The target is an XRE family transcriptional regulator from Listeria, possibly just one domain of it.

Target sequence: MFDLKYVKRKRLEIGYSLKDMADLLDIKNASTYYKYENGSYSFKAEMLPKLANALDCDIENFFKEKLSKTEINNKESCFNQEARK

Starting minibinder: QEEEEEEEEEEEDGGPSGGLRREVRALKKERNKFLSRSDSMQIMLVRKIRSSNGKEARRYRRMLELVSEYASIRMAPYFKKINELEQQIAALN

Predicted starting complex, target first:
């Protein structure tokens, strides 16, 4: 599954606007890029090299949705299952 | 694909759907202004998170989450109304 949250996080961390991303990907307007980033449109395979280059990451990073559950920290377990909740 | 979108319709203000096309253009202009301002705010909040420590950074992160959610809520009506008007325009052809 394609990780849209990762895409948005990387874009904001770099400081690129939606318009900057549209320009980098040869998309005509920021609102159209917004539809890709929010999941209304699916990124095409041909867009992924430009997306990875713009975000200074590898295409593989977009498909890390199966992050290993064995790497889940004890903190997350404490927050989710402690009596505090 | 999405490249054939709104820009061509903006240049065709004449014809039986001209009033609807003008309304669509006005809504897109308002949507685009809001989107740009919201995005700039989110970028600024990320900078504040990076320049803050622990508790303060977590507060800015919560603010970023709220601003992002609000933007999504506000954008949905724009896309919906524009789509409805564009369907009316198509029905007139």
């Amino acid at each position: 599954m394609f990780d849209l949250k990762y895409v948005k996080r990387k874009r904001l961390e770099i400081g690129y606007s939606l318009k900057d991303m549209a320009d980098l990907l040869d998309i005509k307007n920021a609102s159209t890029y917004y539809k890709y980033e929010n999941g209304s449109y699916s990124f095409k395979a041909e867009m992924l090299p430009k997306l990875a280059n713009a975000l200074d990451c590898d295409i593989e990073n977009f498909f890390k949705e199966k992050l290993s559950k064995t790497e889940i920290n004890n903190k997350e377990s404490c927050f989710n299952q402690e009596a505090r909740k | 694909q999405e490249e054939e979108e709104e820009e061509e319709e903006e240049e065709e203000d004449g014809g039986p759907s001209g009033g609807l096309r003008r309304e669509v253009r006005a809504l897109k202009k308002e949507r685009n202004k809001f989107l740009s301002r919201s995005d700039s705010m989110q970028i600024m909040l990320v900078r504040k998170i990076r320049s803050s420590n622990g508790k303060e950074a977590r507060r800015y992160r919560r603010m970023l989450e709220l601003v992002s959610e609000y933007a999504s809520i506000r954008m949905a009506p724009y896309f919906k109304k524009i789509n409805e008007l564009e369907q009316q325009i198509a029905a007139l052809n």

The site spans target helix residues, including Lys8, Arg11, Leu12, Glu13, Leu18, Ser31, Tyr34 and Lys35, and the loop from Gly15 to Ser17. The binder meets it with Arg31, Leu35, Asp39, Gln42, Ile43 and Val46 on helix 1, and Ser68, Met75 and Phe79 on helix 2. All structures and binding outcomes here come from computation, not from measurement.

## Variant 1

If Gln1Asn/Gly14Glu/Val46Thr is introduced, binding is predicted to weaken sharply. No reliable pose emerges. Binder Gln1 and Gly14 are loop residues with little or no target contact, while Val46 on helix 1 rests against target Leu12 and Glu13. Threonine keeps valine's shape but puts a hydroxyl beside a leucine, a possible cost that cannot be separated from the loop swaps.

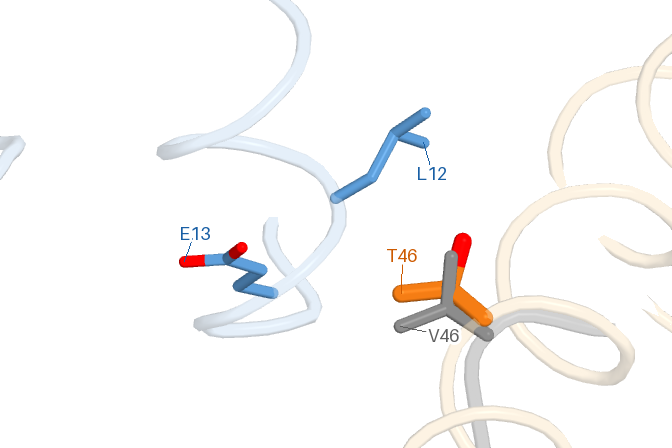
Val46Thr laid onto the earlier pose by target Leu12 and Glu13, with the old side chain gray, the new one orange and target residues blue. Each close-up shows one of several predicted models, with close polar atoms joined by dashes; the text goes by what most predictions agree on, which may be fewer bonds.

## Variant 2

Change: Val46Tyr/Ser72Val/Met75Trp. Predicted verdict: strongly destabilizing for binding. In the starting design, Val46 lies against target Leu12 and Glu13, and on helix 2 Met75 leans on target Tyr34, which Ser72 only grazes. The variant has no dependable placement. Large, rigid rings may not fit where a compact valine and a flexible methionine sit.

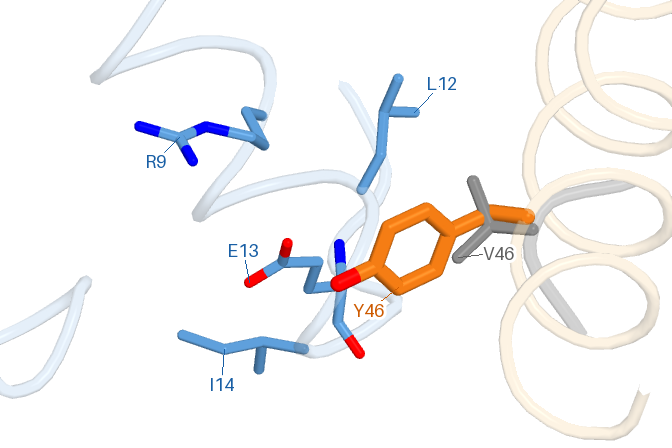
Val46Tyr overlaid on the earlier pose, with target Arg9, Leu12, Glu13 and Ile14.

## Variant 3

For Glu2Arg/Phe79Trp, the predicted outcome is a large loss of affinity. Binder Glu2 is a loop residue without a lasting contact, whereas Phe79 on helix 2 sits against target Tyr34 and Lys35. The complex cannot be modelled with confidence. Tryptophan's wider ring may crowd that surface, though the charge reversal at position 2 could also contribute.

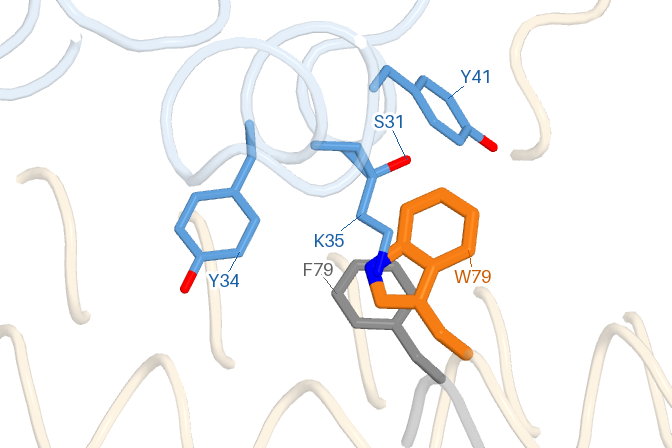
Phe79Trp with target Ser31, Tyr34, Lys35 and Tyr41.

## Variant 4

Glu6Asp/Leu35Met is a predicted improvement on the best design so far, still the starting sequence. On helix 1, Met35 keeps leucine's contacts with target Leu18, Ser31 and Tyr34 and also reaches Ala30, as its longer, unbranched side chain might allow. In the binder's opening loop, Glu6 only brushes target Asn29, but Asp6 forms a salt bridge with Lys28. Binder Glu5 also gains a backbone hydrogen bond to Asn29. Either swap could be responsible, and both are carried forward.

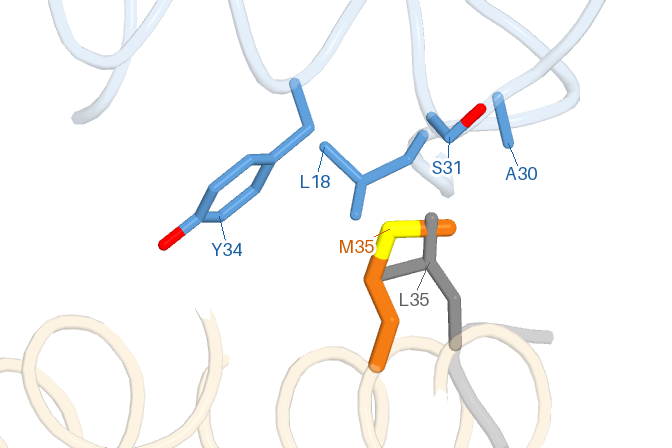
Leu35Met with target Leu18, Ala30, Ser31 and Tyr34.

## Variant 5

With Glu3Pro/Glu7Gln/Glu56Lys introduced, binding is expected to improve. In the loop, Pro3 keeps only a trace of glutamate's contact with target Tyr41, and Gln7 gives up the contact with Asn29. Position 56 on helix 2 has no stable partner before or after. The binder shifts on the target and loses negative charge, but the contacts do not explain the gain. All three swaps are kept.

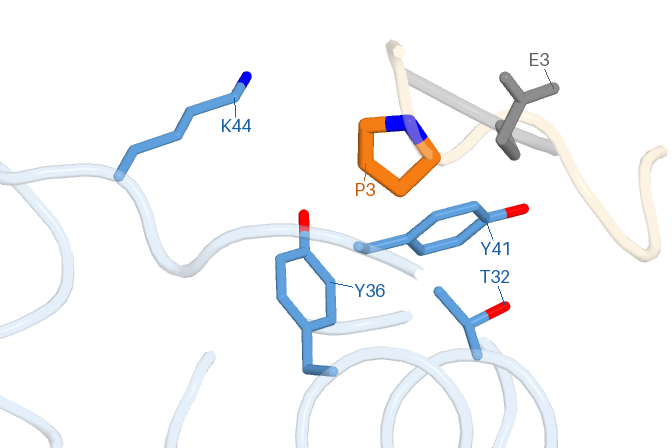
Glu3Pro with target Thr32, Tyr36, Tyr41 and Lys44.

## Variant 6

Change: Ala71Met. Computed verdict: stabilizing for binding. Alanine on helix 2 scarcely reaches target Tyr34, while methionine packs against it, alongside binder Met35, Met75 and Phe79. Binder Ile43 also regains its starting contact with target Ser17. Since this swap comes alone, the gain belongs to it, probably because a long, pliable, nonpolar side chain fills space beside the tyrosine ring. Met71 joins the best design so far.

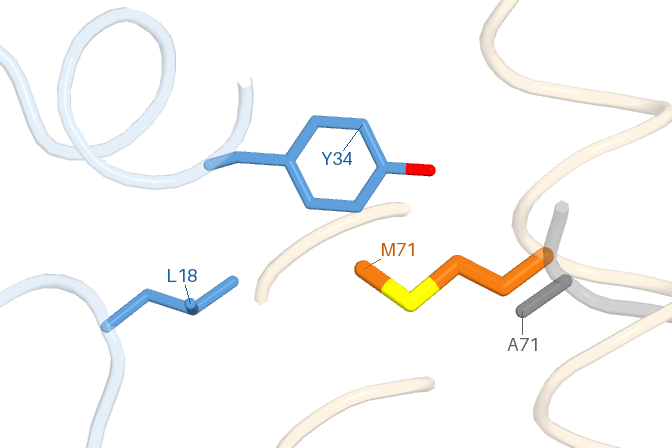
Ala71Met with target Leu18 and Tyr34.

## Variant 7

For Asn32Gln/Arg50Lys/Phe79Leu, the prediction is a steep loss of affinity. The helix 1 swaps are conservative and affect residues that only skim target Ser31 and Glu13, respectively. Phe79 by now lies against target Ser31 as well as Tyr34 and Lys35. No trustworthy pose is found, and losing that broad, flat ring is the likeliest cause, though it is not tested alone.

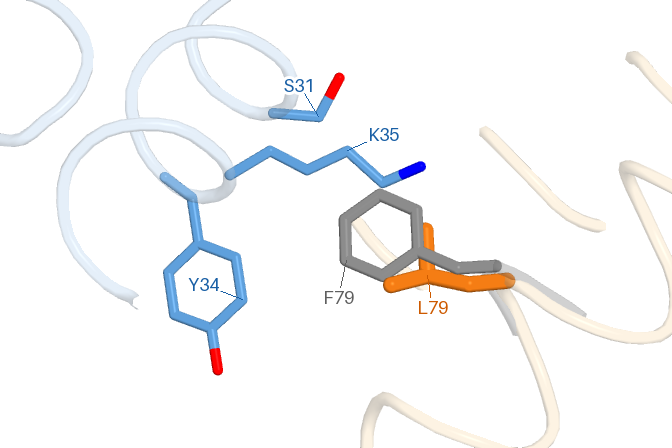
Phe79Leu placed on the earlier pose, with target Ser31, Tyr34 and Lys35.

## Variant 8

Ile43His is predicted to fall far behind the best design so far. Ile43 on helix 1 covers Gly15 and Ser17 in the target's loop, and this swap alone leaves the binder without a convincing placement. Glycine has no side chain, so a partner can lie close to its backbone. Isoleucine's branched, nonpolar shape seems to suit that spot much better than a polar ring.

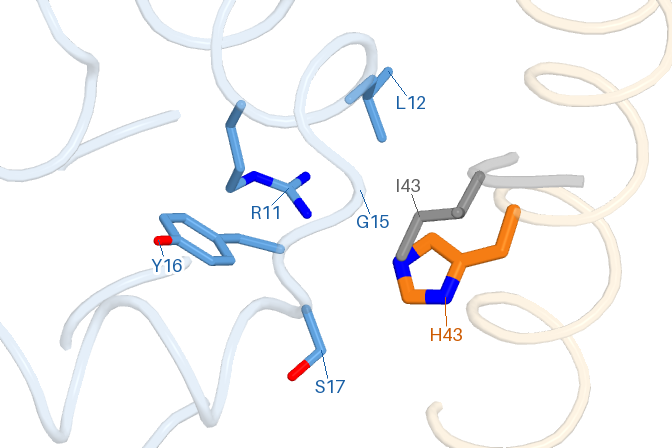
Ile43His overlaid on the earlier pose, with target Leu12, Gly15, Tyr16 and Ser17.

## Variant 9

If the binder takes Arg50Tyr/Ser68Trp/Ser72Met, modelled binding becomes much weaker. Tyr50 packs against target Glu13 and hydrogen bonds to it, where arginine hardly makes contact. On helix 2, Trp68 trades serine's hydrogen bond to target Lys8 for packing on Lys5 and Lys8, and Met72 only brushes Tyr34 and Asn38. The pose moves, so the added bulk may be displacing the binder, at a cost that the new contacts do not repay.

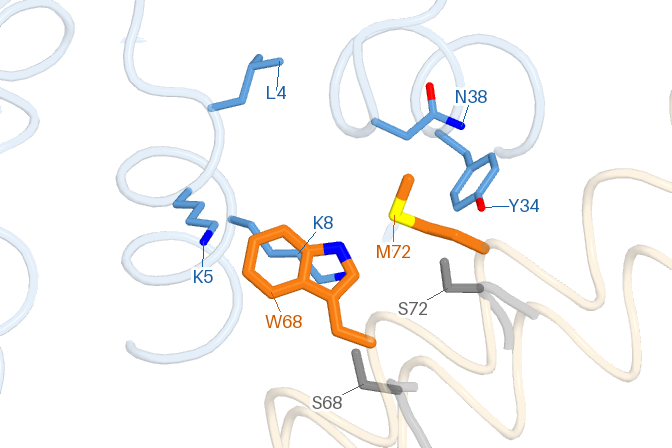
Ser68Trp and Ser72Met with target Lys5, Lys8, Tyr34 and Asn38.

## Variant 10

Change: Ile43Met/Ser72Phe/Phe79Trp. Predicted verdict: severely destabilizing for binding. Met43 keeps the contacts with target Gly15 and Ser17. Phe72 packs against target Asn38, replacing serine's faint touch on Tyr34. Trp79 stays on Tyr34 and Lys35 and turns the Ser31 contact into a hydrogen bond. These contacts look reasonable and do not explain the loss, although the binder shifts, perhaps to accommodate the larger rings.

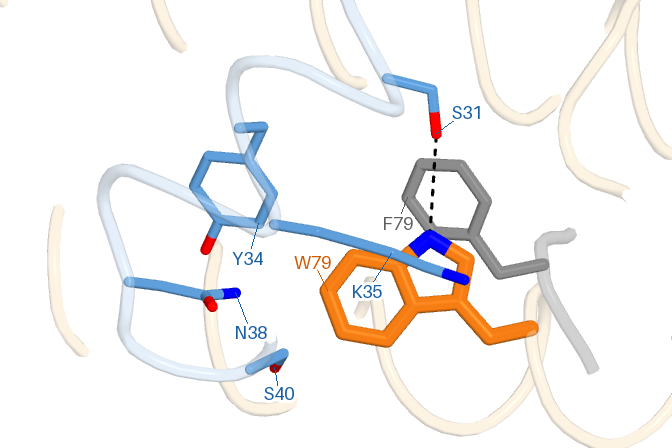
Phe79Trp with target Ser31, Tyr34, Lys35 and Asn38.

## Variant 11

For Arg31Asn/Gln42Arg, the computed outcome is a major loss of affinity. Both positions are on helix 1, where Arg31 hydrogen bonds to target Ser31, and Gln42 hydrogen bonds to target Lys8 while resting on Leu12. The variant yields no credible pose. Asparagine may be too short to reach the serine, and arginine cannot accept a hydrogen bond from lysine and brings a like charge near it.

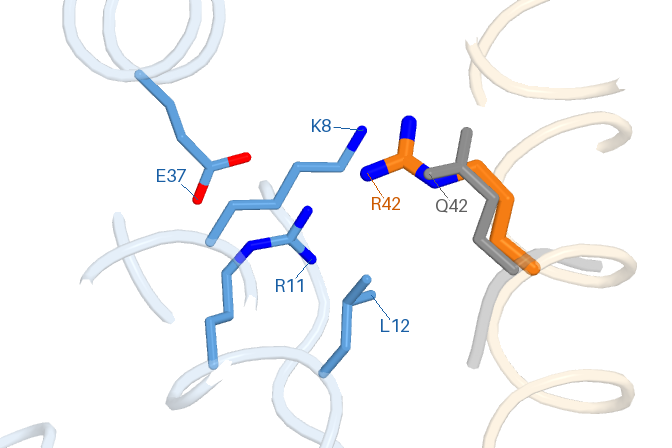
Gln42Arg laid onto the earlier pose, with target Lys8, Arg11, Leu12 and Glu37.

## Variant 12

Gln42Arg/Val46Lys/Arg50Leu is modelled as a large regression from the best design so far. The binder's position becomes uncertain. Arginine again displaces the partner of target Lys8, and lysine replaces the valine on Leu12 and Glu13, while Arg50 has little contact to lose. Lys46 could in principle pair with Glu13, but added positive charge near target Lys8 and Arg11 may outweigh that.

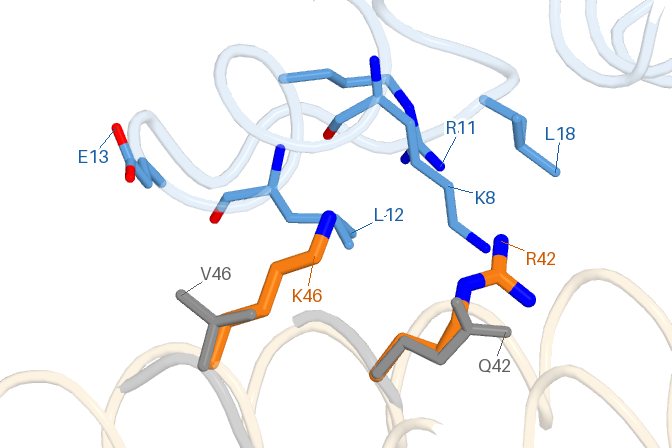
Val46Lys and Gln42Arg on the earlier pose, with target Lys8, Arg11, Leu12 and Glu13.

## Variant 13

If Gln42Asn is introduced, binding is predicted to weaken greatly. Asn42 still touches target Leu12, but the hydrogen bond to Lys8 disappears and the pose changes. The amide group is the same and the side chain is just one carbon shorter, so this isolated swap suggests that glutamine's reach matters as well as its chemistry.

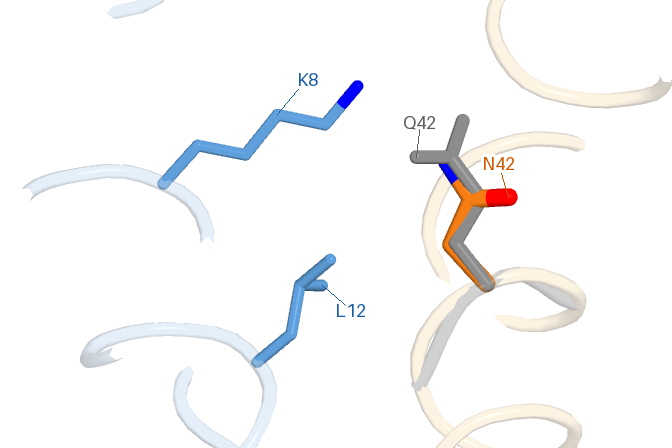
Gln42Asn with target Lys8 and Leu12, the old binder laid onto the new pose.

## Variant 14

Change: Arg50Ala. Predicted verdict: about neutral for binding. Arg50 on helix 1 only skims target Glu13, and alanine makes no lasting contact. The binder resettles, but the arginine appears to contribute little despite the opposite charge nearby. This suggests that the losses in variants 7, 9 and 12 do not come simply from removing it. The swap is not carried forward.

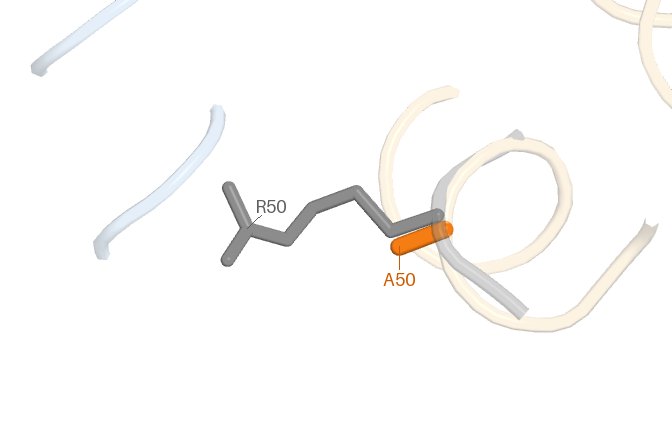
Arg50Ala, the old binder laid onto the new pose, with no target residue close enough to draw.

## Variant 15

For Arg31Leu/Met35Phe/Met71Ile, the expected outcome is a heavy loss of affinity. No reliable complex emerges. Leucine's side chain cannot make arginine's hydrogen bond to target Ser31. Phenylalanine is stiffer than the Met35 that fits among target Leu18, Ala30, Ser31 and Tyr34, and isoleucine is shorter than the Met71 that reaches Tyr34. Any of these could contribute.

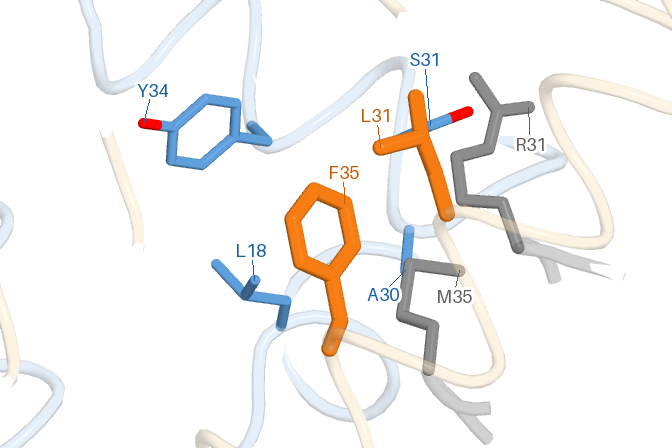
Met35Phe and Arg31Leu with target Leu18, Ala30, Ser31 and Tyr34.

## Variant 16

Ile43Asn/Met71Leu/Phe79Arg is computed to be much worse than the best design so far. The variant finds no dependable pose. Asparagine puts a polar group where isoleucine covers target Gly15 and Ser17, and leucine shortens the reach toward Tyr34. Arginine replaces an aromatic ring with a positive charge beside target Lys35. The swaps cannot be separated, but together they probably erode nonpolar packing on both helices.

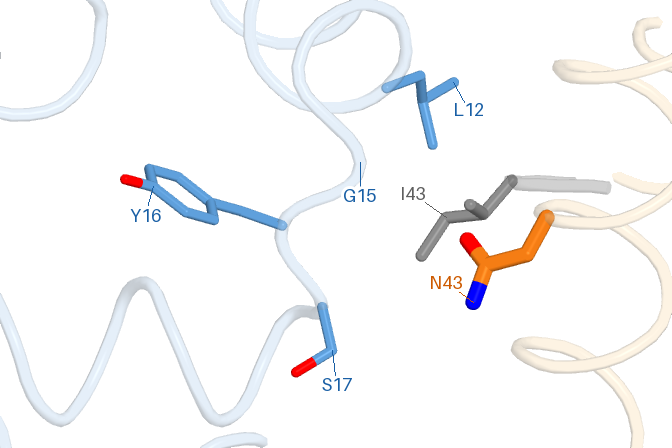
Ile43Asn overlaid on the earlier pose, with target Leu12, Gly15, Tyr16 and Ser17.

## Variant 17

With Gln42Asn/Met75Val in the binder, predicted binding weakens sharply. Asn42 again keeps target Leu12 and loses the hydrogen bond to Lys8, while Val75 still meets Tyr34. The pose shifts, and binder Met35 comes away from target Leu18 and Ala30. Gln42Asn causes a large loss by itself, so this variant says little about valine at 75.

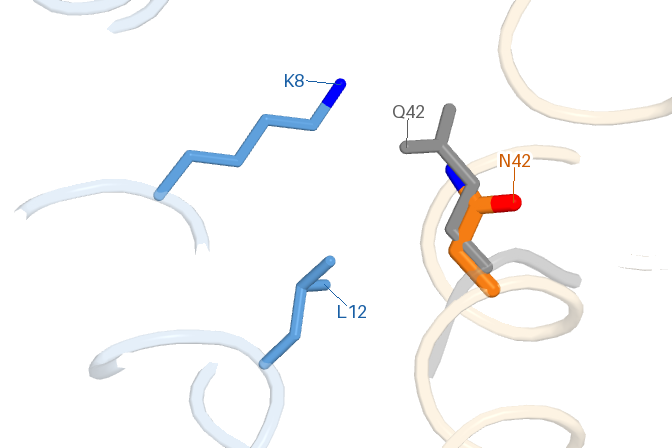
Gln42Asn with target Lys8 and Leu12.

## Variant 18

Change: Met35Leu/Met71Ala/Glu86Arg. Modelled verdict: destabilizing for binding. Leu35 holds target Leu18, Ser31 and Tyr34 but loses Ala30, and Ala71 once more only grazes Tyr34. Position 86 on helix 2 stays clear of the target. The binder moves, and its Asp6 gains packing against target Lys28. The loss is consistent with undoing the methionine swaps, of which only Ala71Met is tested alone.

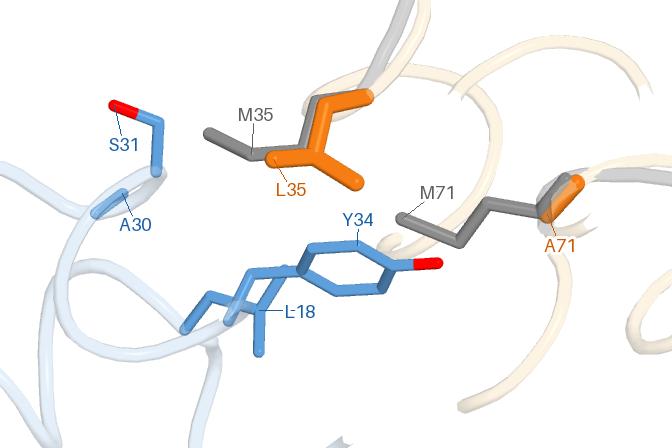
Met35Leu and Met71Ala with target Leu18, Ala30, Ser31 and Tyr34.

## Variant 19

For Met35Ser/Ile43Leu/Ser72Leu, the predicted outcome is a large loss of affinity. The binder cannot be placed with confidence. Small, polar serine probably leaves a gap where Met35 meets target Leu18, Ala30, Ser31 and Tyr34. Leu43 moves the branch point over Gly15 and Ser17, and Leu72 adds bulk near Tyr34, so the cause may be shared.

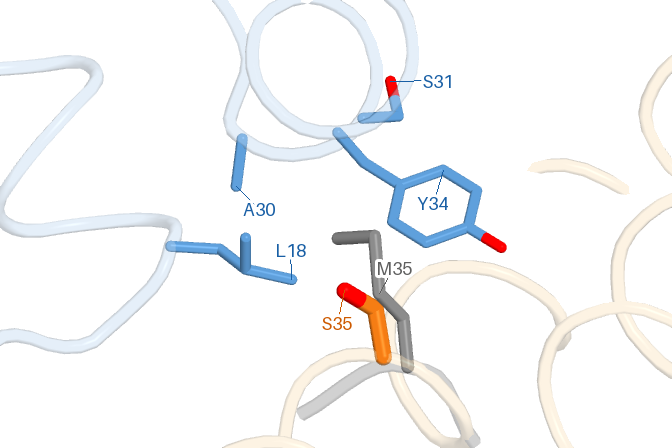
Met35Ser laid onto the earlier pose, with target Leu18, Ala30, Ser31 and Tyr34.

## The final design

The best design overall is variant 6, which carries Glu3Pro/Glu6Asp/Glu7Gln/Leu35Met/Glu56Lys/Ala71Met. It is predicted to bind far better than the start, and its interface is modelled with confidence.

Final sequence: QEPEEDQEEEEEDGGPSGGLRREVRALKKERNKFMSRSDSMQIMLVRKIRSSNGKKARRYRRMLELVSEYMSIRMAPYFKKINELEQQIAALN

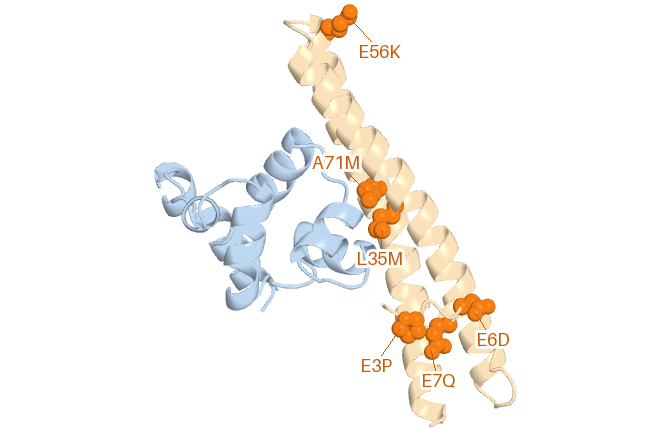
The whole final complex, with the target pale blue, the binder pale orange and side chains that differ from the start as orange spheres.

## What this target wants

The predictions favor nonpolar packing around target Tyr34, supplied by binder Met35, Met71, Met75 and Phe79. The evidence is cleanest for methionine over alanine at 71. Support for the other three comes from combined swaps.

On helix 1, they favor glutamine at 42, long enough to hydrogen bond to target Lys8, and isoleucine at 43 over the Gly15 to Ser17 loop. Less directly, they support compact Val46 on Leu12 and Glu13, Arg31 bonding to Ser31 and, on helix 2, small Ser68 bonding to Lys8. Binder Asp39 forms a salt bridge with target Arg11 and a hydrogen bond to the Leu18 backbone, but no variant tests it. Arg50 appears dispensable, and the loop swaps have no individually established role.

The predictions argue most clearly against asparagine at 42 and histidine at 43. With less certainty, they disfavor positive charge at 42, 46 or 79, larger rings at 46, 68, 75 or 79, and extra bulk at 72. Added size looks most useful where a flexible side chain can fill space beside target Tyr34 while the existing hydrogen bonds stay intact.